The surface covered by this nanobody combined a loop and helix near the target's N terminus, a patch farther along the chain, and the C-terminal tail. Leucine, valine and methionine side chains lay among charged and polar ones. The target was a putative transcriptional regulator from Synechococcus, possibly a single domain of it.

Target sequence: MKLDDLVTFKMLRQKVGISQERLGELLGVTRQTVSEWENGKSMPTLNPVEMQRLCQILNCTLPELVEALENIKRIHRQ

Starting nanobody: QVQLQESGGGLVQAGGSLRLSCAASGQTSSIFYVGWFRQAPGKEREFVALILWGGGDTYYADSVQGRFTISRDNAETTVYLQMNSLKPEDTAVYYCAAKLLSSSGRVFSELYWGQGTQVTVSS

Predicted starting complex, target first:
């Protein structure tokens, strides 16, 4: 991993200023599910339309989203 | 663009403390986060801590959790790294770096680096 890729899924959500609960509402999942994505306990298993919507909500590309989900294990330990 | 200048490095005994500063200037409204990184001789540069510009959430490497604190002065664009309970293995050049956002809210892929400040912890 390159150091300049230190952006996590939680950071993308925080960037756009929405809560876990609000993101869940927008995607049709629970706040707990969003929390599990952010903590690395589960991976989003969304269909292509839903995945595009997630990227639009977070204002990122799919490669950026994938990298952000992989980065959780490296720096999100608080 | 954004310019970063580190200060506060030096020589300290094990168990001691130092506070590093990272002064950011230029288009600081584009900052997504500022982080501290370090590189010990013969090792790869590694993440230490970062602070989000919006909201102020902080993240730490496991090796410094509970000993180091990253903070920011909201009135100024200076980021601090308070380093307590220092160990010889903390000896490194410490760099601050910024991750930036575009005007449309996209994250730039590159980190923008400062010049570095030496921290030496003797036993």
């Amino acid at each position: 991993m390159k150091l300049d890729d230190l952006v996590t899924f939680k950071m993308l959500r925080q960037k756009v200023g929405i809560s876990q609960e609000r993101l869940g509402e927008l995607l049709g999942v629970t706040r707990q599910t969003v929390s599990e994505w952010e903590n690395g306990k589960s991976m989003p298993t969304l269909n292509p339309v839903e995945m595009q919507r997630l990227c639009q909500i977070l204002n990122c590309t799919l490669p950026e989203l994938v990298e952000a989900l992989e980065n959780i294990k490296r720096i999100h330990r608080q | 663009q954004v310019q970063l200048q580190e200060s506060g490095g030096g020589l300290v005994q094990a168990g001691g403390s130092l506070r590093l500063s990272c002064a950011a200037s230029g288009q600081t409204s584009s900052i997504f986060y500022v982080g501290w990184f370090r590189q010990a001789p013969g090792k790869e540069r590694e993440f230490v801590a970062l602070i989000l510009w919006g909201g102020g959430d902080t993240y730490y490497a496991d090796s410094v959790q509970g000993r180091f604190t990253i903070s920011r002065d909201n009135a100024e664009t200076t980021v601090y790294l308070q380093m307590n309970s220092l160990k010889p293995e903390d000896t490194a050049v410490y760099y601050c770096a910024a991750k930036l956002l575009s005007s449309s809210g996209r994250v730039f892929s590159e980190l923008y680096w400062g010049q570095g400040t030496q921290v030496t912890v003797s036993s």

Numbering runs sequentially along each chain rather than following an antibody scheme. Initially, the nanobody's CDR1 and CDR2 loops gathered around target Met11, CDR3 reached target Asp4, Lys15, Asn59 and Glu64, and the framework rested against target Leu3, Leu6 and the tail.

Each trial mutated the parent sequence, meaning the best nanobody so far. All structures and binding outcomes here were computed, and none was measured.

## Trial 1: F32L

Predicted affinity decreased with F32L in CDR1. Phe32 had lain against target Val7, Met11 and Lys15, whereas leucine reached only Met11. The nanobody also shifted, and its Asp57 traded a hydrogen bond to target Gln14 for a salt bridge with target Lys10.

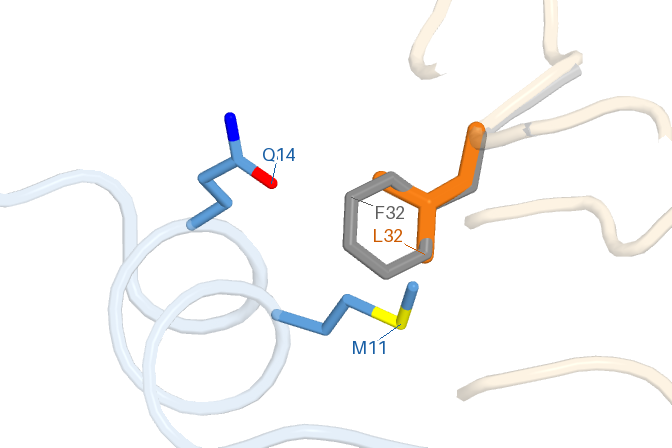
F32L near target Met11 and Gln14, with the old binder laid onto the new pose, the old side chain gray, the new one orange and target residues blue. These views use one predicted model apiece and draw its polar contacts as dashes; only those that persist from model to model count as bonds in the text.

## Trial 2: Y33Q

Y33Q in CDR1 was strongly disfavored by the calculation. Tyr33 had hydrogen-bonded to the backbone of target Leu6 and packed against Leu6 and Met11. The variant could not be placed reliably, perhaps because flexible, polar glutamine covers these hydrophobic residues poorly.

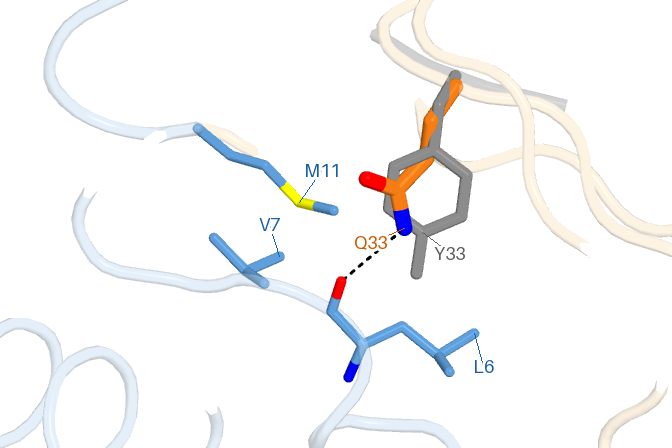
Y33Q beside target Leu6, Val7 and Met11.

## Trial 3: F32Q+L52F+V107A

F32Q+L52F+V107A was predicted to bind far worse. Phe32 and CDR2's Leu52 had both covered target Met11, while CDR3's Val107 only grazed the surface. No dependable complex emerged, and the added polarity at 32, extra bulk at 52 or smaller side chain at 107 could each have contributed.

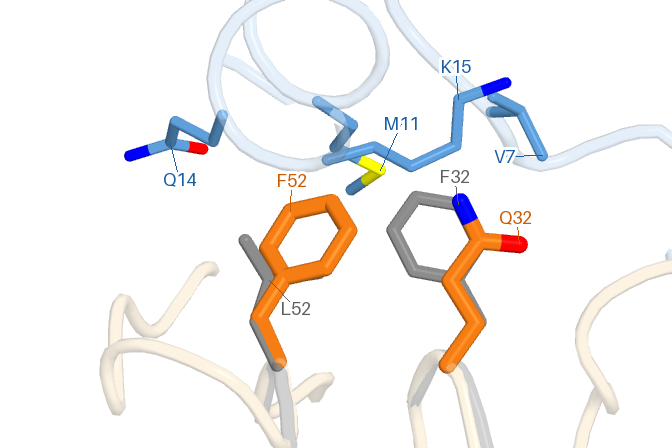
F32Q and L52F overlaid on the earlier pose, with target Val7, Met11, Gln14 and Lys15.

## Trial 4: F32W

F32W was predicted to be severely damaging. Phenylalanine's contacts with target Val7, Met11 and Lys15 gave way to an uncertain binding mode. Tryptophan is also aromatic, but its larger ring system may not have fitted against this helix.

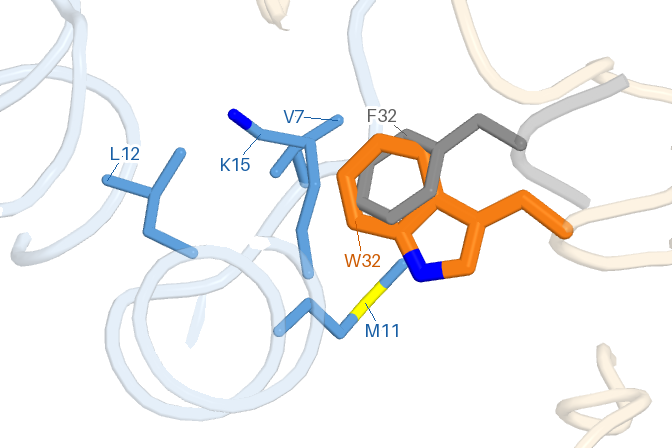
F32W with target Val7, Met11, Leu12 and Lys15.

## Trial 5: S104G+G105L+S109A

With S104G+G105L+S109A in CDR3, predicted affinity fell sharply. The backbones of Ser104 and Gly105 had hydrogen-bonded to target Asn59, with Gly105 also bonding to target Lys15, while Ser109 brushed target Asp4. The variant had no convincing placement. Leucine may have crowded the close approach that glycine allowed, though it was not tested alone.

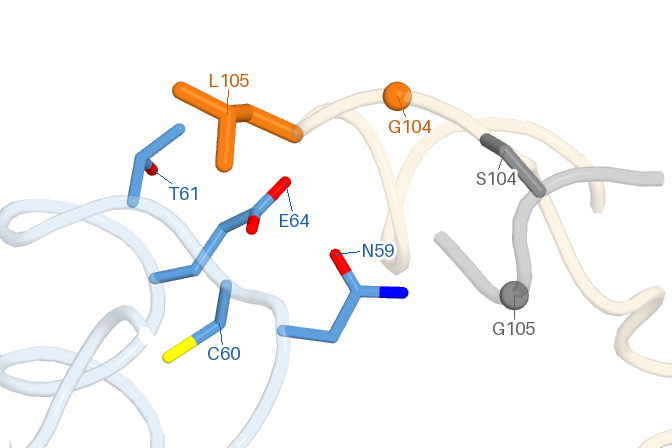
G105L and S104G on the earlier pose, near target Asn59, Cys60, Thr61 and Glu64.

## Trial 6: D57S

D57S in CDR2 was far inferior by the score. Asp57 had hydrogen-bonded to target Gln14, and the serine variant's contacts could not be assigned. Losing length and negative charge near target Lys10 is a plausible cause.

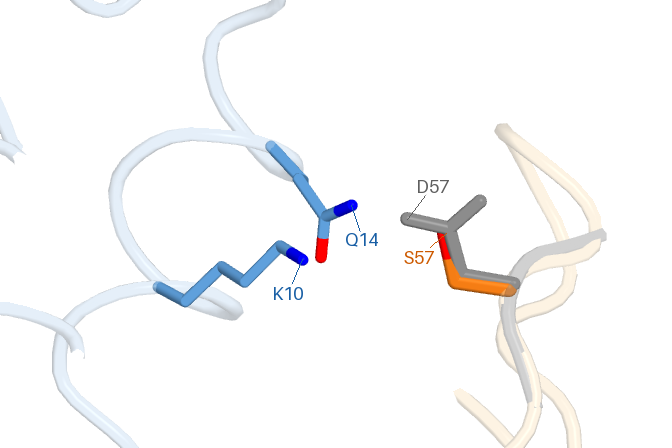
D57S on the earlier pose, beside target Lys10 and Gln14.

## Trial 7: F32S+G105Y+S109N

The calculation heavily disfavored F32S+G105Y+S109N. Serine removed the ring covering target Val7, Met11 and Lys15, tyrosine added bulk where CDR3 approached target Asn59, and asparagine altered a marginal contact. No trustworthy structure resulted, and the effects could not be separated.

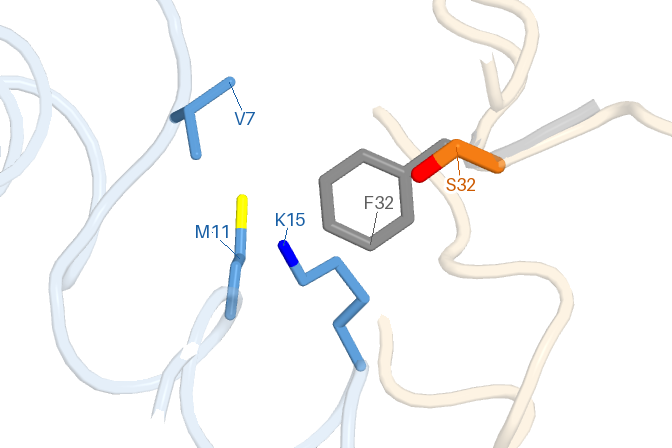
F32S on the earlier pose, with target Val7, Met11 and Lys15.

## Trial 8: K99H

K99H in CDR3 was predicted to bind worse. Lys99 had rested on target Val7 and hydrogen-bonded to the backbone of target Asp4. The new arrangement was uncertain, but shorter, stiffer histidine probably could not do both jobs.

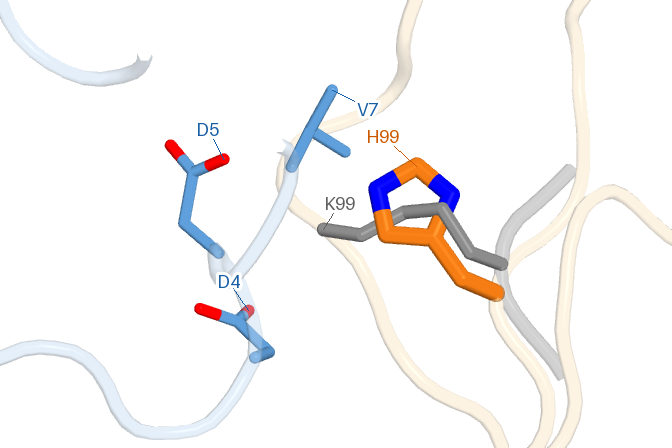
K99H near target Asp4, Asp5 and Val7.

## Trial 9: S104T+V107L+S109R

Predicted affinity increased with S104T+V107L+S109R, which became the parent sequence. Where Val107 had only skimmed the target, leucine packed against target Val7 and Lys15. Thr104 kept the backbone bond to target Asn59, while Arg109 sat near the like charge of target Lys2. Elsewhere, the nanobody's Asp57 gained a salt bridge with target Lys10, and its Phe32 lost target Val7. Leucine's longer reach may explain the gain, but no variant isolated it.

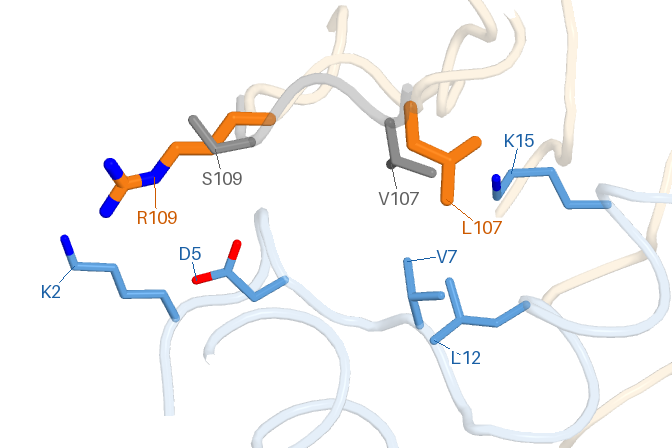
V107L and S109R with target Lys2, Asp5, Val7, Leu12 and Lys15.

## Trial 10: F32L+F108V+E110N

F32L+F108V+E110N was favored by the calculation and carried forward. Leu32 only brushed target Val7 and Lys15, replacing phenylalanine's packing against Met11 and Lys15, and neither Val108 nor Asn110 in CDR3 held a steady contact. However, the nanobody's Leu107 now reached target Leu12 and Glu64 and its Lys99 met target Val7, although its Asp57, Lys99 and Arg106 lost hydrogen bonds. Since F32L alone had been disfavored, either its effect depended on CDR3 or its companions outweighed it.

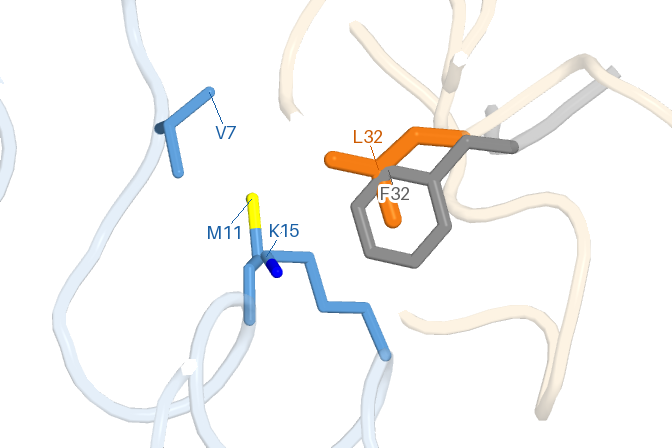
F32L beside target Val7, Met11 and Lys15.

## Trial 11: L52T

L52T in CDR2 was predicted to be advantageous and joined the parent sequence. Threonine preserved leucine's contact with target Met11. The nanobody's Leu32 also gained that methionine, and its Tyr59 gained target Thr8, suggesting that the smaller side chain let its neighbors settle closer.

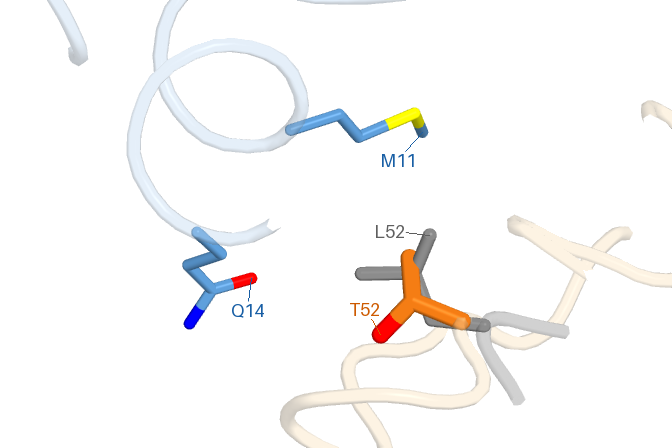
L52T near target Met11 and Gln14.

## Trial 12: L32F+G105S+N110E

L32F+G105S+N110E greatly decreased predicted affinity. Phe32 exchanged target Val7 for Lys15, Ser105 retained glycine's backbone bonds, and Glu110 remained peripheral. The nanobody's Tyr33 and Arg106 gained polar contacts, but its Lys99 lost target Val7 and its Leu107 lost target Leu12 and Glu64. That packing may have mattered more than the added bonds.

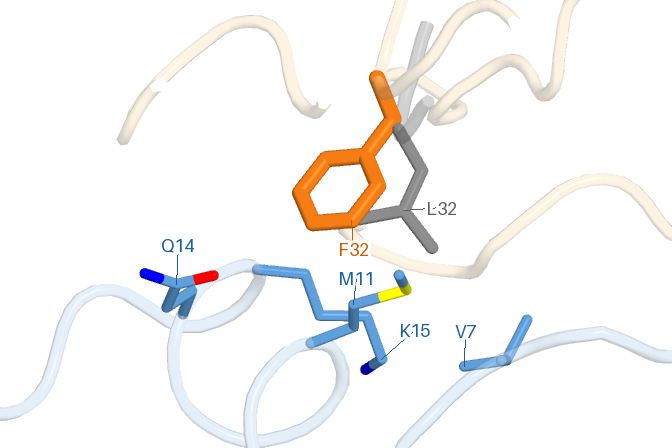
L32F with target Val7, Met11, Gln14 and Lys15.

## Trial 13: Y33V

By the score, Y33V was inferior. Valine kept target Leu6 and Met11 but missed Val7, and the nanobody's Leu32 and Tyr59 both lost target Met11. A small hydrophobic residue apparently replaced only part of what the ring supplied.

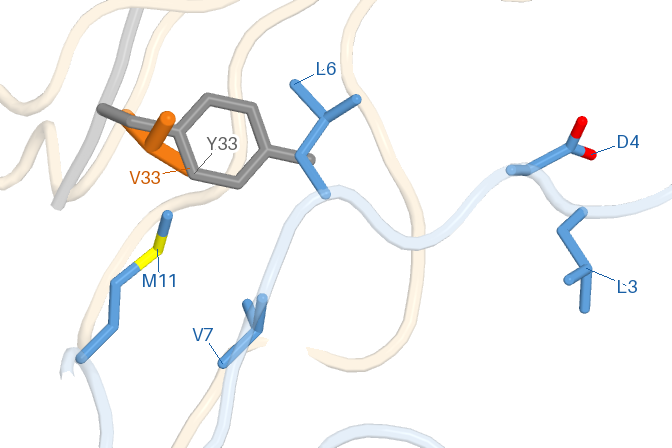
Y33V among target Leu3, Asp4, Leu6, Val7 and Met11.

## Trial 14: D57F+L101V+L107V

D57F+L101V+L107V was predicted to bind much worse. It removed the charge paired with target Lys10 and shortened the CDR3 leucines lying against target Lys15. Either loss could explain why no reliable complex was found.

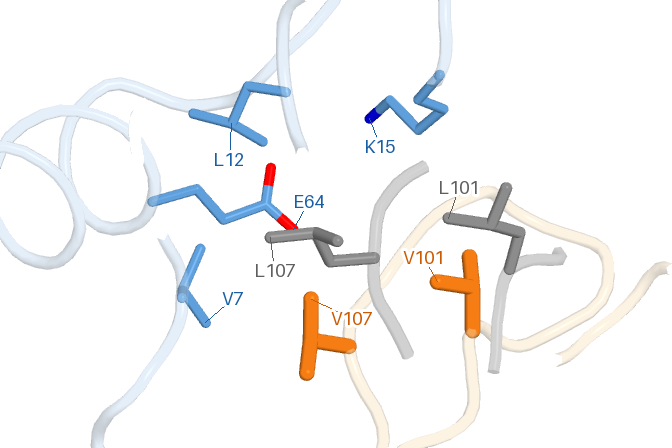
L107V and L101V with target Val7, Leu12, Lys15 and Glu64.

## Trial 15: L32G+L101Q+L111I

Predicted affinity dropped steeply for L32G+L101Q+L111I. Leu32 had covered target Val7 and Met11, Leu101 target Lys15, and Leu111 target Asp4. Removing one side chain, making another polar and reshaping the last probably eroded this packing, though the new geometry was unresolved.

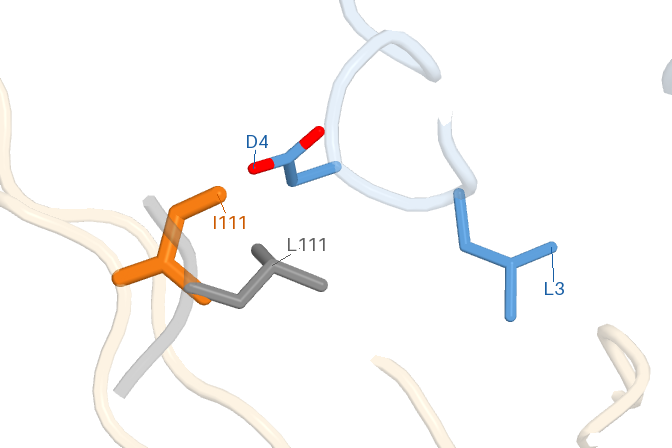
L111I on the earlier pose, beside target Leu3 and Asp4.

## Trial 16: L32F+R109G+N110E

The calculation disfavored L32F+R109G+N110E. Positions 109 and 110 still only grazed target Asp4, and Phe32 again swapped target Val7 for Lys15. Despite added polar contacts, the nanobody's Leu50, Lys99 and Leu107 lost packing. Trial 12 shared L32F+N110E and fell further, hinting that G105S cost more than R109G.

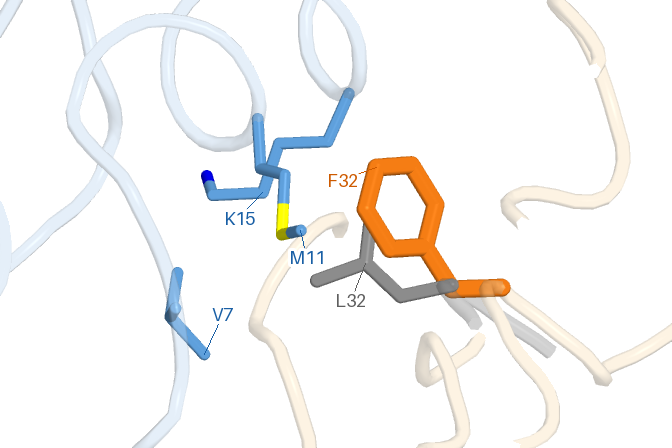
L32F near target Val7, Met11 and Lys15.

## Trial 17: L50N+D57E+Y59L

L50N+D57E+Y59L in CDR2 was predicted to be damaging. Glu57 preserved the salt bridge to target Lys10 and added packing there, but Asn50 scarcely reached target Leu6 and Met11, which leucine had covered. Tyr59 had spanned target Thr8, Met11, Ile75, His76 and Arg77, of which leucine kept only Ile75. Reduced coverage seems the likeliest cause.

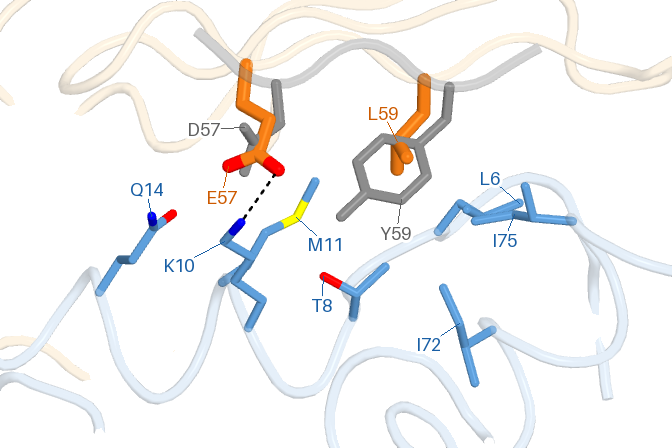
Y59L and D57E with target Leu6, Thr8, Lys10, Met11, Gln14, Ile72 and Ile75.

## Trial 18: Y33R+L50E+L107G

Y33R+L50E+L107G was far inferior by the score. Charged residues replaced those covering target Leu6 and Met11, and glycine removed the side chain reaching target Val7 and Leu12. No credible binding mode remained, consistent with the cost of burying charge against a hydrophobic surface, though the lost leucine may also have mattered.

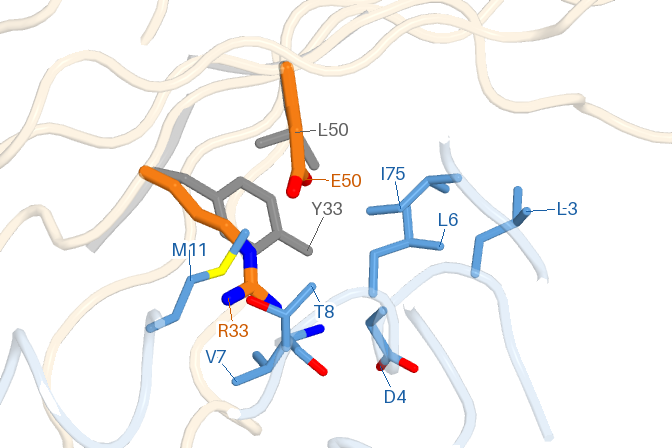
Y33R and L50E on the earlier pose, near target residues including Leu6, Val7 and Met11.

## Trial 19: D57N+Y59R+L107N

A large decrease in predicted affinity followed D57N+Y59R+L107N. It neutralized the partner of target Lys10, replaced the ring against the target's tail with a positive charge, and put an amide where leucine had met target Val7 and Leu12. The complex could not be modelled with confidence, and any of these changes may have contributed.

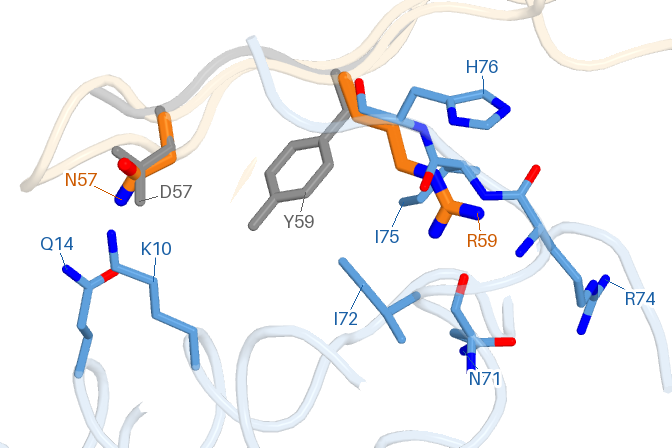
Y59R and D57N on the earlier pose, near target residues including Lys10, Gln14, Ile75 and His76.

## The resulting design

The best design came from trial 11. It carried F32L+L52T+S104T+V107L+F108V+S109R+E110N, had a confidently modelled interface and was predicted to bind far better than the start.

Final nanobody: QVQLQESGGGLVQAGGSLRLSCAASGQTSSILYVGWFRQAPGKEREFVALITWGGGDTYYADSVQGRFTISRDNAETTVYLQMNSLKPEDTAVYYCAAKLLSSTGRLVRNLYWGQGTQVTVSS

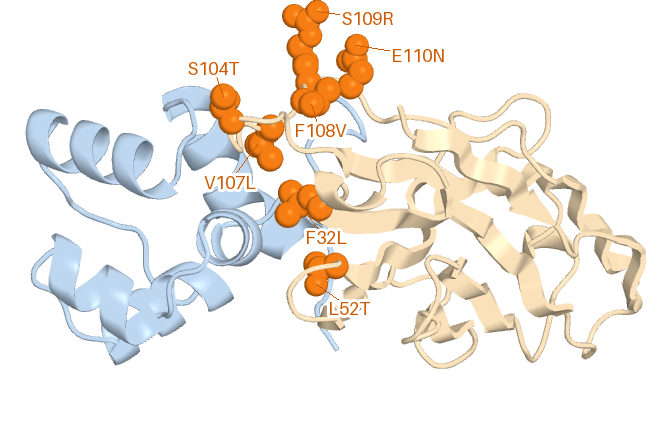
The final complex, with the target pale blue, the nanobody pale orange and side chains differing from the start as orange spheres.

The predictions favored close, uncharged packing over target Leu6, Val7 and Met11, supplied by the nanobody's Tyr33, Leu50 and compact Thr52. Leucine at 32 was favored only alongside the CDR3 mutations. Nearby, the preferred design kept an acidic residue at 57 for target Lys10 and a broad tyrosine ring at 59 for the tail, while framework Phe37, Arg45 and Phe47 covered target Leu3, Leu6 and Ile75.

In CDR3, the calculation favored a long lysine at 99 reaching the backbone of target Asp4, leucines at 101 and 107 around target Lys15, and glycine at 105 beside target Asn59. The evidence for nanobody positions 50, 59, 101, 105 and 107 came only from combined mutations and is less certain. The predictions argued against tryptophan at 32, shrinking Tyr33, removing the charge at 57, adding a side chain at 105, and placing charges or amides over the target's hydrophobic center.